Nanobody variants against a DUF2384 domain-containing protein from Methylophaga

Target sequence: MSNPKIQQLQEDESYIKISQKYPHIAKKLIIFWGSEFCEPYLDSLFTETRSGTRRGFPPEDMQALLNIRLLHEELYELERKQDIWTYPH

Starting nanobody: QVQLVETGGGSVQAGDSLTLSCAASERISSFDIMGWYRQVPGKEREPVAALHLQDDVTNYADSVEGRFTISRDNAKNTMYLRMSSLKPEDTAVYYCAATRSSGYYGRFEYWGQGTQVTVSS

Predicted complex (target, then binder):
Amino acid sequence: MSNPKIQQLQEDESYIKISQKYPHIAKKLIIFWGSEFCEPYLDSLFTETRSGTRRGFPPEDMQALLNIRLLHEELYELERKQDIWTYPH
Amino acid sequence: QVQLVETGGGSVQAGDSLTLSCAASERISSFDIMGWYRQVPGKEREPVAALHLQDDVTNYADSVEGRFTISRDNAKNTMYLRMSSLKPEDTAVYYCAATRSSGYYGRFEYWGQGTQVTVSS
Repeated sequence: MSNPKIQQLQEDESYIKISQKYPHIAKKLIIFWGSEFCEPYLDSLFTETRSGTRRGFPPEDMQALLNIRLLHEELYELERKQDIWTYPH
Repeated sequence: QVQLVETGGGSVQAGDSLTLSCAASERISSFDIMGWYRQVPGKEREPVAALHLQDDVTNYADSVEGRFTISRDNAKNTMYLRMSSLKPEDTAVYYCAATRSSGYYGRFEYWGQGTQVTVSS
């Protein structure tokens, strides 16, 4: 099903950069974009390992990932403001 | 009418394993994403695990990664959450959820009633 917020992501400069270097990350971003599962995934990319071994992206790539996270946070805030949400009864 | 029914909850000790099941009233292959959420009374629900049904790509909350595994059996119209190395912090009501519209809204269209998991120290 087509999703206009997916198109916005696919046109984003930071996403395009990530998709060219890290296709597996780009795939997960597309699949979970706008969902409550996207933020945990993005957070996992910034978190050090449990052993304390730091594994980072080059600084430019890390900035691109941060920009994508901010874009998702803006989308998520807009959706929360517009929604009346009720759980199944 | 789509119905999702969770089973498999219960009371266990820290370190134990449990497997939750989510049975659907129709073929789960008709959904785009299925997932598990959990909720502790007085707190908002939180995402636990998700499964993209067309290619089995998964996503896990940091707090459960390495301990929980989401899977499915299309023939039984059932999704599973295998929970190992359970901690008292995993105590919650677990809900399964499904949607036919992936990625855009961050909300699932269909929800189960929930099943209680209690982990004692």

The site centered on the target's Ile31, Phe32, Phe37 and Tyr41, a hydrophobic patch flanked by Lys27, Lys28 and a Gly34-Ser35-Glu36 loop. The nanobody's CDR2 covered much of the patch, its framework Tyr37 and Arg45 held the target's Glu36, and CDR3 lay along the loop.

All structures and binding changes here were predicted computationally, and none was confirmed by measurement. Numbering is sequential along each chain, not by an antibody scheme. Each variant was built on and compared with the best design so far, called the reference.

1. A50L+H52D+V57E+G103R came out behind in the prediction. In CDR2, Ala50 had touched the target's Phe32 and Phe37, His52 its Ile31, and Val57 its Lys27, Lys28 and Ile31. The variant could not be placed reliably, so any explanation is inference: two acids beside Ile31 may have been costly to bury, or leucine too large at 50.

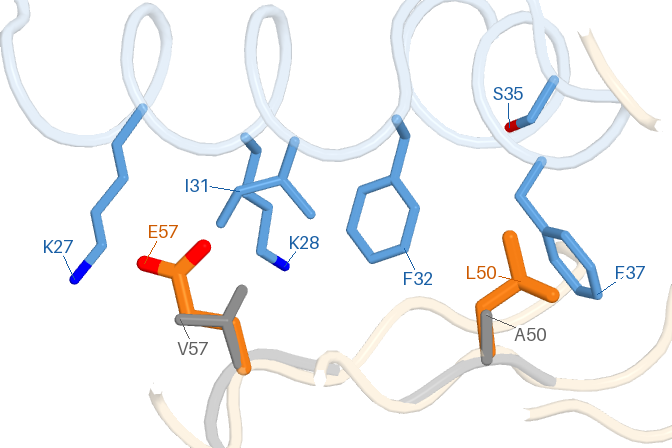
V57E and A50L overlaid on the earlier pose near target Lys28, Ile31, Phe32 and Phe37, with old side chains gray, new ones orange and target residues blue. The close-ups each come from a single predicted structure, whose polar contacts are dashed; the text goes by what most predictions agree on, which may be fewer bonds.

2. The calculation disfavored R107M+F108L, both in CDR3. Arg107 had formed a salt bridge with the target's Asp83 and rested on its Trp85, while Phe108 met its Phe37. No dependable pose emerged, but methionine cannot form that bridge, and leucine offers less surface than a ring.

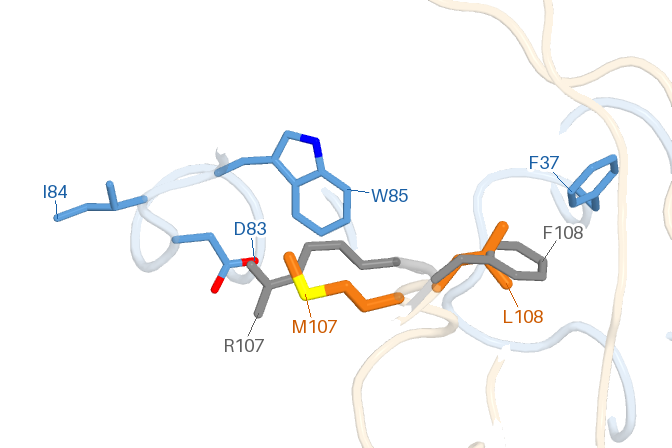
R107M and F108L overlaid on the earlier pose, with target Phe37, Asp83 and Trp85.

3. With H52W+R107L, predicted affinity decreased, and the binding geometry was uncertain. This again removed the charge facing the target's Asp83, while tryptophan may have crowded its Ile31. The starting design remained the reference.

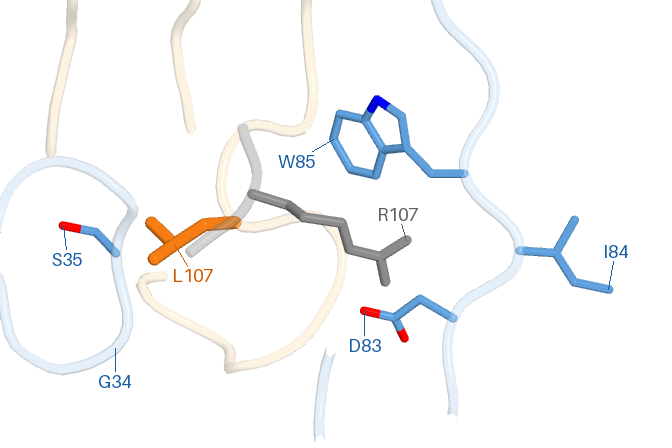
R107L overlaid on the earlier pose, with target Asp83, Ile84 and Trp85.

4. N59L+Y105D came out ahead in the prediction and became the reference. In CDR2, Asn59 had touched the target's Phe32 and Tyr41 and hydrogen-bonded to the backbone of its Phe37. Leucine gave up that bond and nestled against all three aromatics, plausibly a better match for such greasy surroundings. In CDR3, Tyr105 had leaned on the target's Glu79, whereas aspartate only grazed its Gly34. Either swap could have contributed.

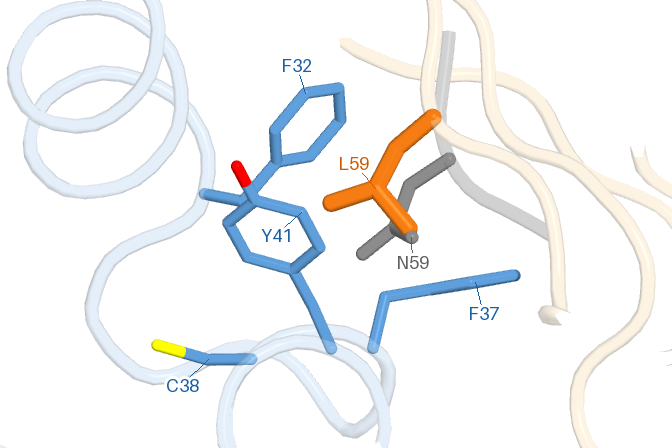
N59L with target Phe32, Phe37 and Tyr41.

5. A50F+L59Y was strongly disfavored by the calculation. Both positions already contacted the target's Phe32 and Phe37, so two added rings may have overfilled the space, though there was no trustworthy pose to check.

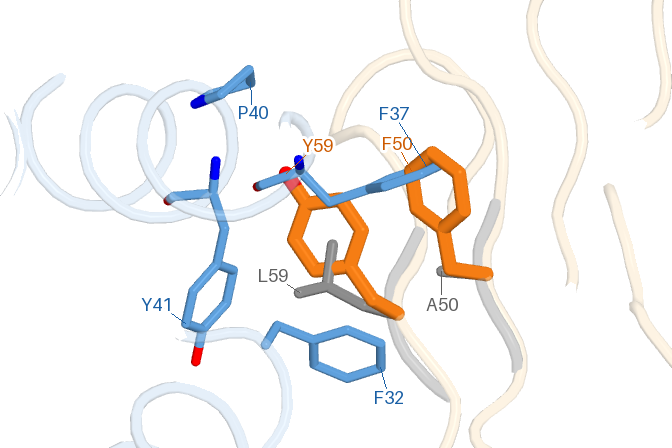
L59Y and A50F overlaid on the earlier pose, with target Phe32, Phe37 and Tyr41.

6. Predicted affinity increased with Y104E+G106K, and both CDR3 swaps were carried forward. Tyr104 had by then been lying against the target's Glu79. Glutamate formed a salt bridge with the target's Lys5, touched Pro4 and made a backbone hydrogen bond to Tyr76, at the price of a like charge near Glu79. Where Gly106 had only skimmed the target loop, lysine touched its Ser35 and hydrogen-bonded to the backbone of its Ile31. The new polar contacts probably outweighed the repulsion.

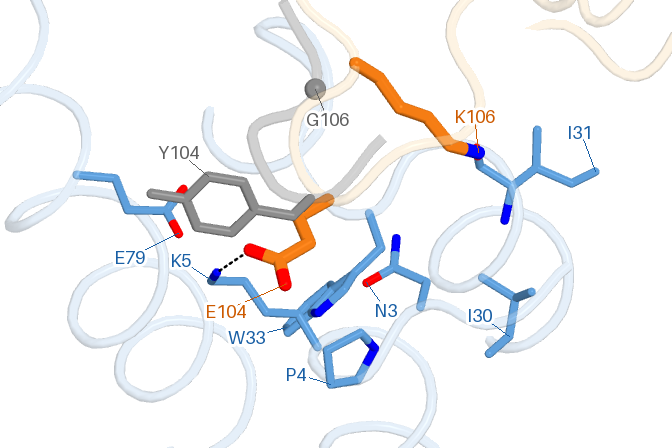
Y104E and G106K with target Pro4, Lys5, Ile31 and Glu79.

7. The calculation favored T58E+S102F, making it the reference. Glu58 in CDR2 kept threonine's backbone hydrogen bond to the target's Lys28, and its charge may have suited that basic neighborhood. In CDR3, Ser102 had hardly reached the target, but phenylalanine lay against its Phe32 and Ser35. The pose also shifted, giving the framework's Asp62 a backbone hydrogen bond with the target's Pro40, so the gain may not have been local.

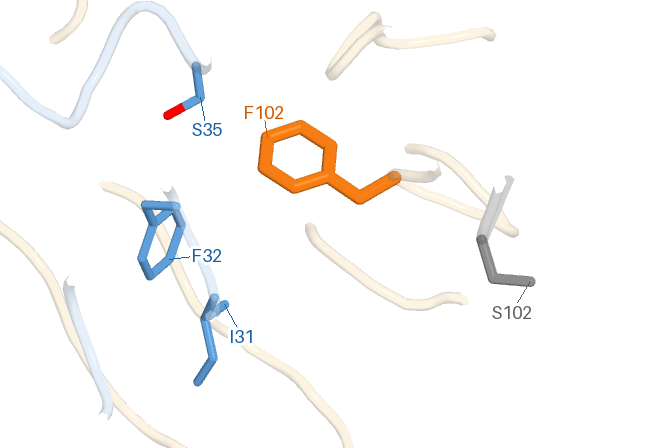
S102F with target Ile31, Phe32 and Ser35, the old binder overlaid on the new pose.

8. I33L+F102V+G103R+K106G was favored by the calculation, and all four swaps were kept. Leu33 in CDR1 touched the target's Phe32 as isoleucine had. Val102 retained the contact with the target's Ser35 but not Phe32, and Arg103, like glycine before it, had no steady partner. Gly106 traded lysine's contacts for a backbone-to-backbone hydrogen bond with the target's Glu36. In the shifted pose, Asp105 gained a backbone hydrogen bond to the target's Arg80, and the nanobody's Asp62 lost its Pro40 bond but escaped a like charge at the target's Asp43. Better seating of CDR3 is one possible explanation.

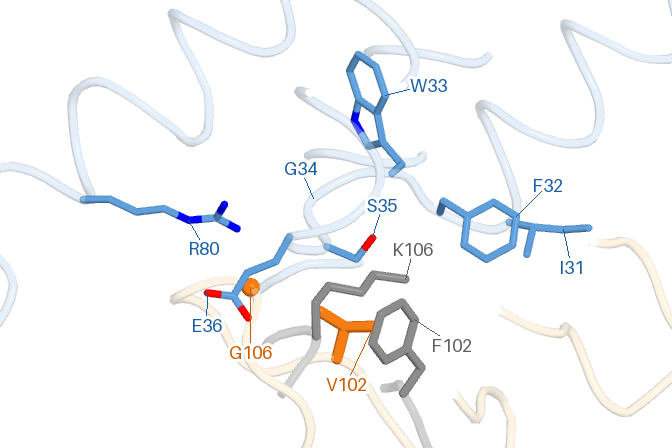
K106G and F102V with target Phe32, Ser35, Glu36 and Arg80.

9. L33I+L59S fell far behind in the prediction. Ile33 still met the target's Phe32, but Ser59 reached only that ring, losing Phe37 and Tyr41. The pose moved, and Asp105 lost its bond to the target's Arg80. Thinner coverage of the aromatics seemed the likelier cause.

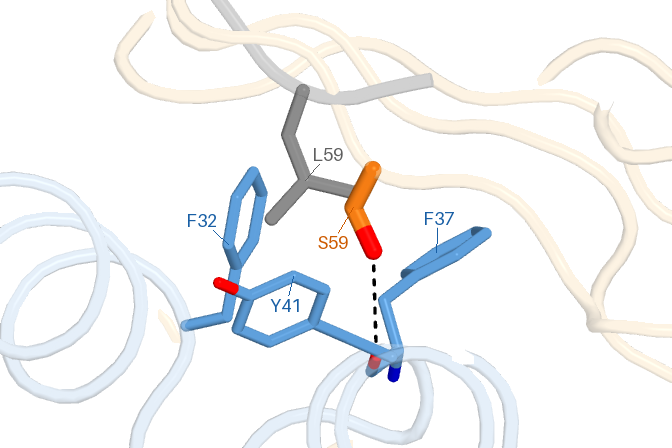
L59S with target Phe32, Phe37 and Tyr41.

10. Predicted affinity decreased sharply with E58N+R107Y. Asn58 preserved the backbone bond to the target's Lys28 but dropped the complementary charge. Arg107 by now only brushed the target's Glu36, and tyrosine found no lasting contact. Gly106 also lost its bond to that glutamate, so weaker electrostatics or a disturbed CDR3 could have been responsible.

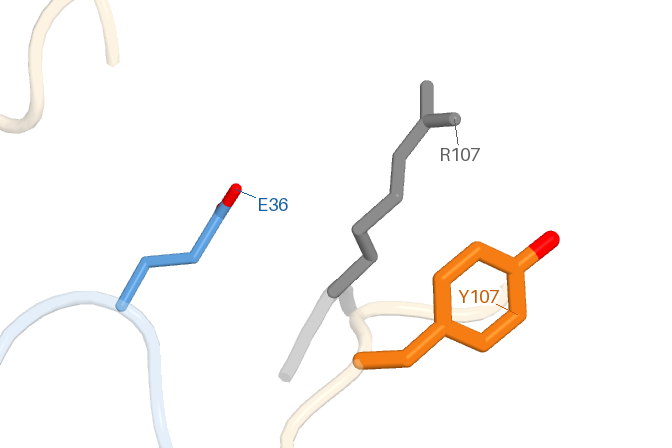
R107Y with target Glu36.

11. L33F+A50S+D105N+R107T came out well behind in the prediction, without a credible pose. It put more bulk beside the target's Phe32, added a hydroxyl against its Phe32 and Phe37, and removed two CDR3 charges, including the one near its Arg80. These effects could not be separated.

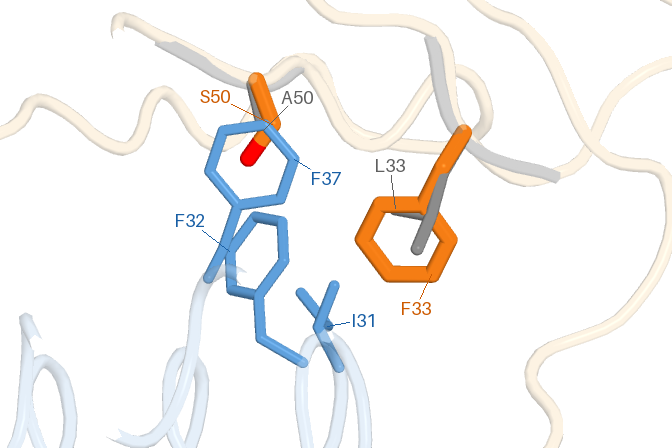
L33F and A50S overlaid on the earlier pose, with target Ile31, Phe32 and Phe37.

12. The calculation heavily disfavored V57Y+E58A. Tyr57 kept the target's Lys28 but exchanged Lys27 and Ile31 for Phe32 and Tyr41, and Ala58 lost the backbone bond to Lys28. As the pose shifted, Asp55 gained a salt bridge with that lysine, but Ala50, Val102 and Asp105 came away from the target's Phe32, Ser35 and Arg80, respectively. The larger ring may have levered the nanobody out of position.

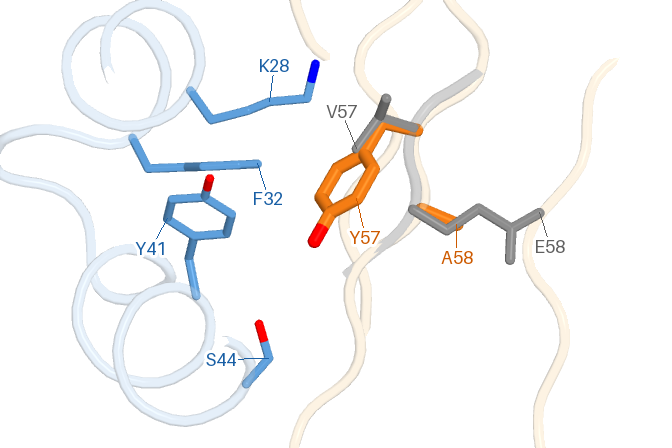
V57Y and E58A with target Lys28, Phe32 and Tyr41, the old binder overlaid on the new pose.

13. For H52M+F108V, predicted affinity decreased steeply, and no convincing pose was found. The swaps removed the rings resting on the target's Ile31 and Phe37. Methionine is more flexible and valine much shorter, so neither may have reproduced the fit.

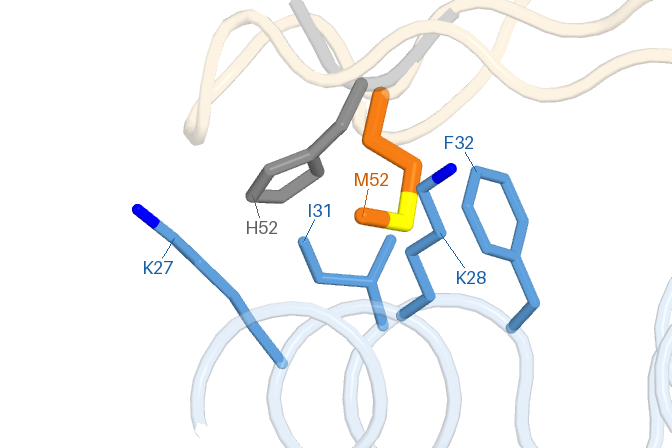
H52M overlaid on the earlier pose, with target Lys28, Ile31 and Phe32.

14. D105R+F108L was strongly disfavored by the calculation, again with an unresolved pose. Arginine at 105 might have been repelled by the target's Arg80, where aspartate had made a backbone bond. Leucine once more replaced the ring facing the target's Phe37.

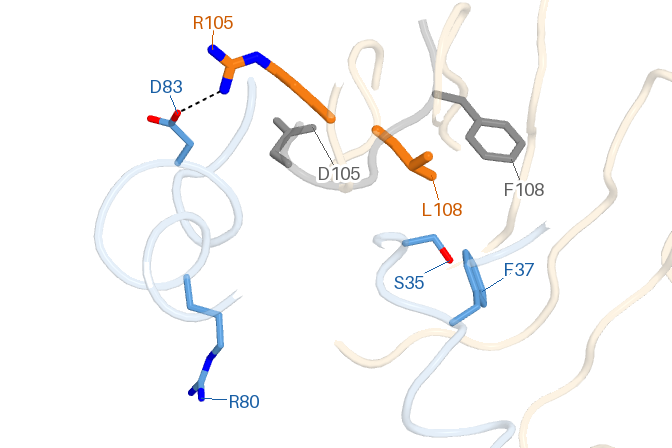
F108L and D105R with target Phe37, Arg80 and Asp83.

15. D105L+G106L came out far behind in the prediction. Leu105 lay against the target's Tyr76, Glu79 and Ile84, and Leu106 against its Phe32 and Ser35. However, the backbone bonds to the target's Arg80 and Glu36 disappeared, the pose shifted, and Val102 left the target's Ser35. Added hydrophobic contact apparently did not compensate.

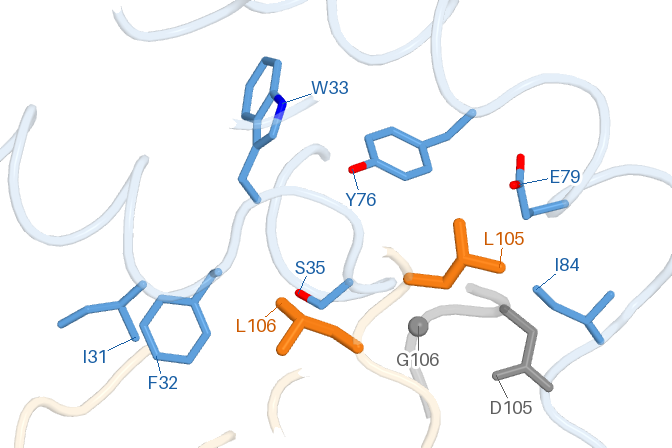
G106L and D105L with target Phe32, Ser35, Tyr76, Glu79 and Ile84.

16. With L59F+V102T, predicted affinity decreased substantially. Phe59 kept leucine's three aromatic partners and added the target's Pro40, while Thr102 lost valine's hold on the target's Ser35. Ala50 also lost the target's Phe32, and Gly106 its bond to the target's Glu36. Crowding at 59 or polarity at 102 may have unsettled these contacts.

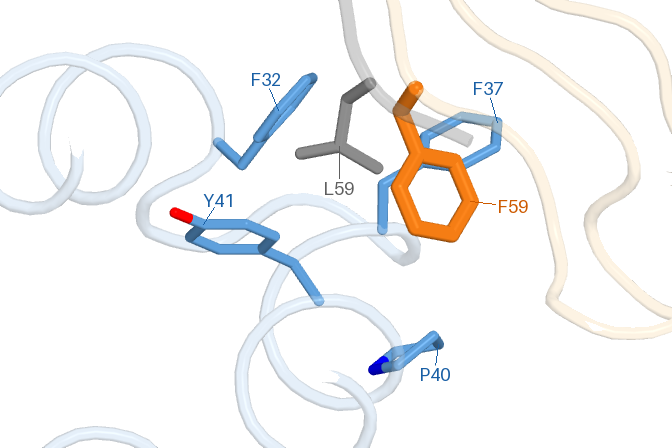
L59F with target Phe32, Phe37, Pro40 and Tyr41.

17. The calculation strongly disfavored G35I+G106Q and gave no clear pose. Gly35 in CDR1 had just grazed the target's Phe37, and Gly106 had bonded to the backbone of its Glu36. Isoleucine may not have fitted at 35. Glutamine might have disrupted the bond at 106, although lysine had been accommodated there in an earlier pose.

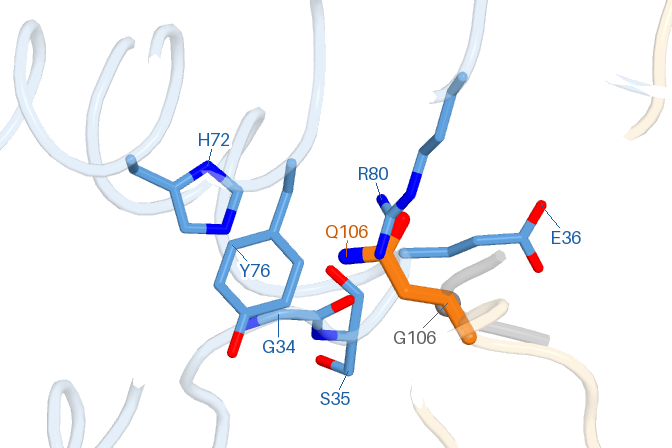
G106Q overlaid on the earlier pose, with target Gly34, Ser35 and Glu36.

18. L33F+G35S landed far behind in the prediction. Phe33 touched the target's Ile31 as well as Phe32, and the nanobody's new Ser35 met the target's Phe37. The only contact lost was the bond from Asp105 to the target's Arg80, which did not clearly explain so large a drop.

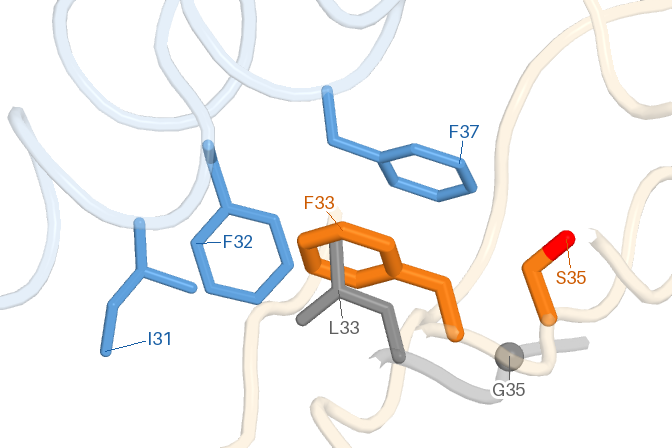
L33F and G35S with target Ile31, Phe32 and Phe37.

The best design overall was variant 8, carrying I33L+T58E+N59L+S102V+G103R+Y104E+Y105D relative to the start. It came out far ahead of the starting nanobody in the prediction, with a moderately confident interface.

Final nanobody: QVQLVETGGGSVQAGDSLTLSCAASERISSFDLMGWYRQVPGKEREPVAALHLQDDVELYADSVEGRFTISRDNAKNTMYLRMSSLKPEDTAVYYCAATRSVREDGRFEYWGQGTQVTVSS

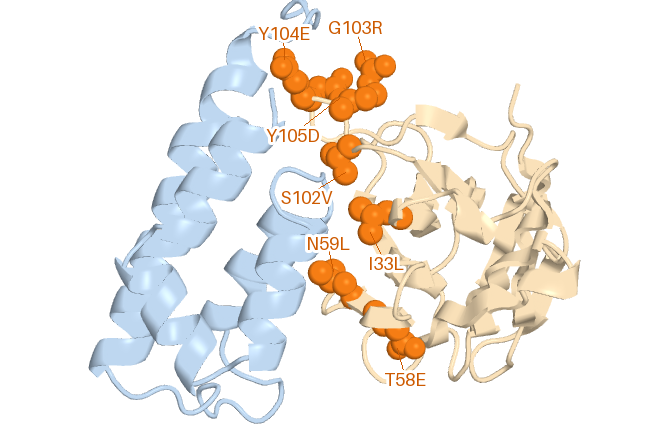
The whole final complex, with the target pale blue, the nanobody pale orange and side chains that differ from the start as orange spheres.

No swap was tested alone, so the lessons are tentative. The predictions favored close, moderately sized nonpolar cover for the target's Ile31, Phe32, Phe37 and Tyr41, supplied by the nanobody's Leu33, Ala50, Val57 and Leu59, with the rings of His52 and Phe108 retained. Around that patch, they favored acids at 55 and 58 near the target's Lys27 and Lys28, and framework Tyr37 and Arg45 holding its Glu36. In CDR3, the preferred arrangement had Val102 on the target's Ser35, with Asp105 and Gly106 making backbone hydrogen bonds to its Arg80 and Glu36.

The calculation disfavored every variant that put an aromatic at 33, 50, 57 or 59, shrank 59 to serine, or replaced Gly35, Ala50, His52, Arg107 or Phe108. Extra hydrophobic contact was not favored when it came with the loss of CDR3's backbone bonds.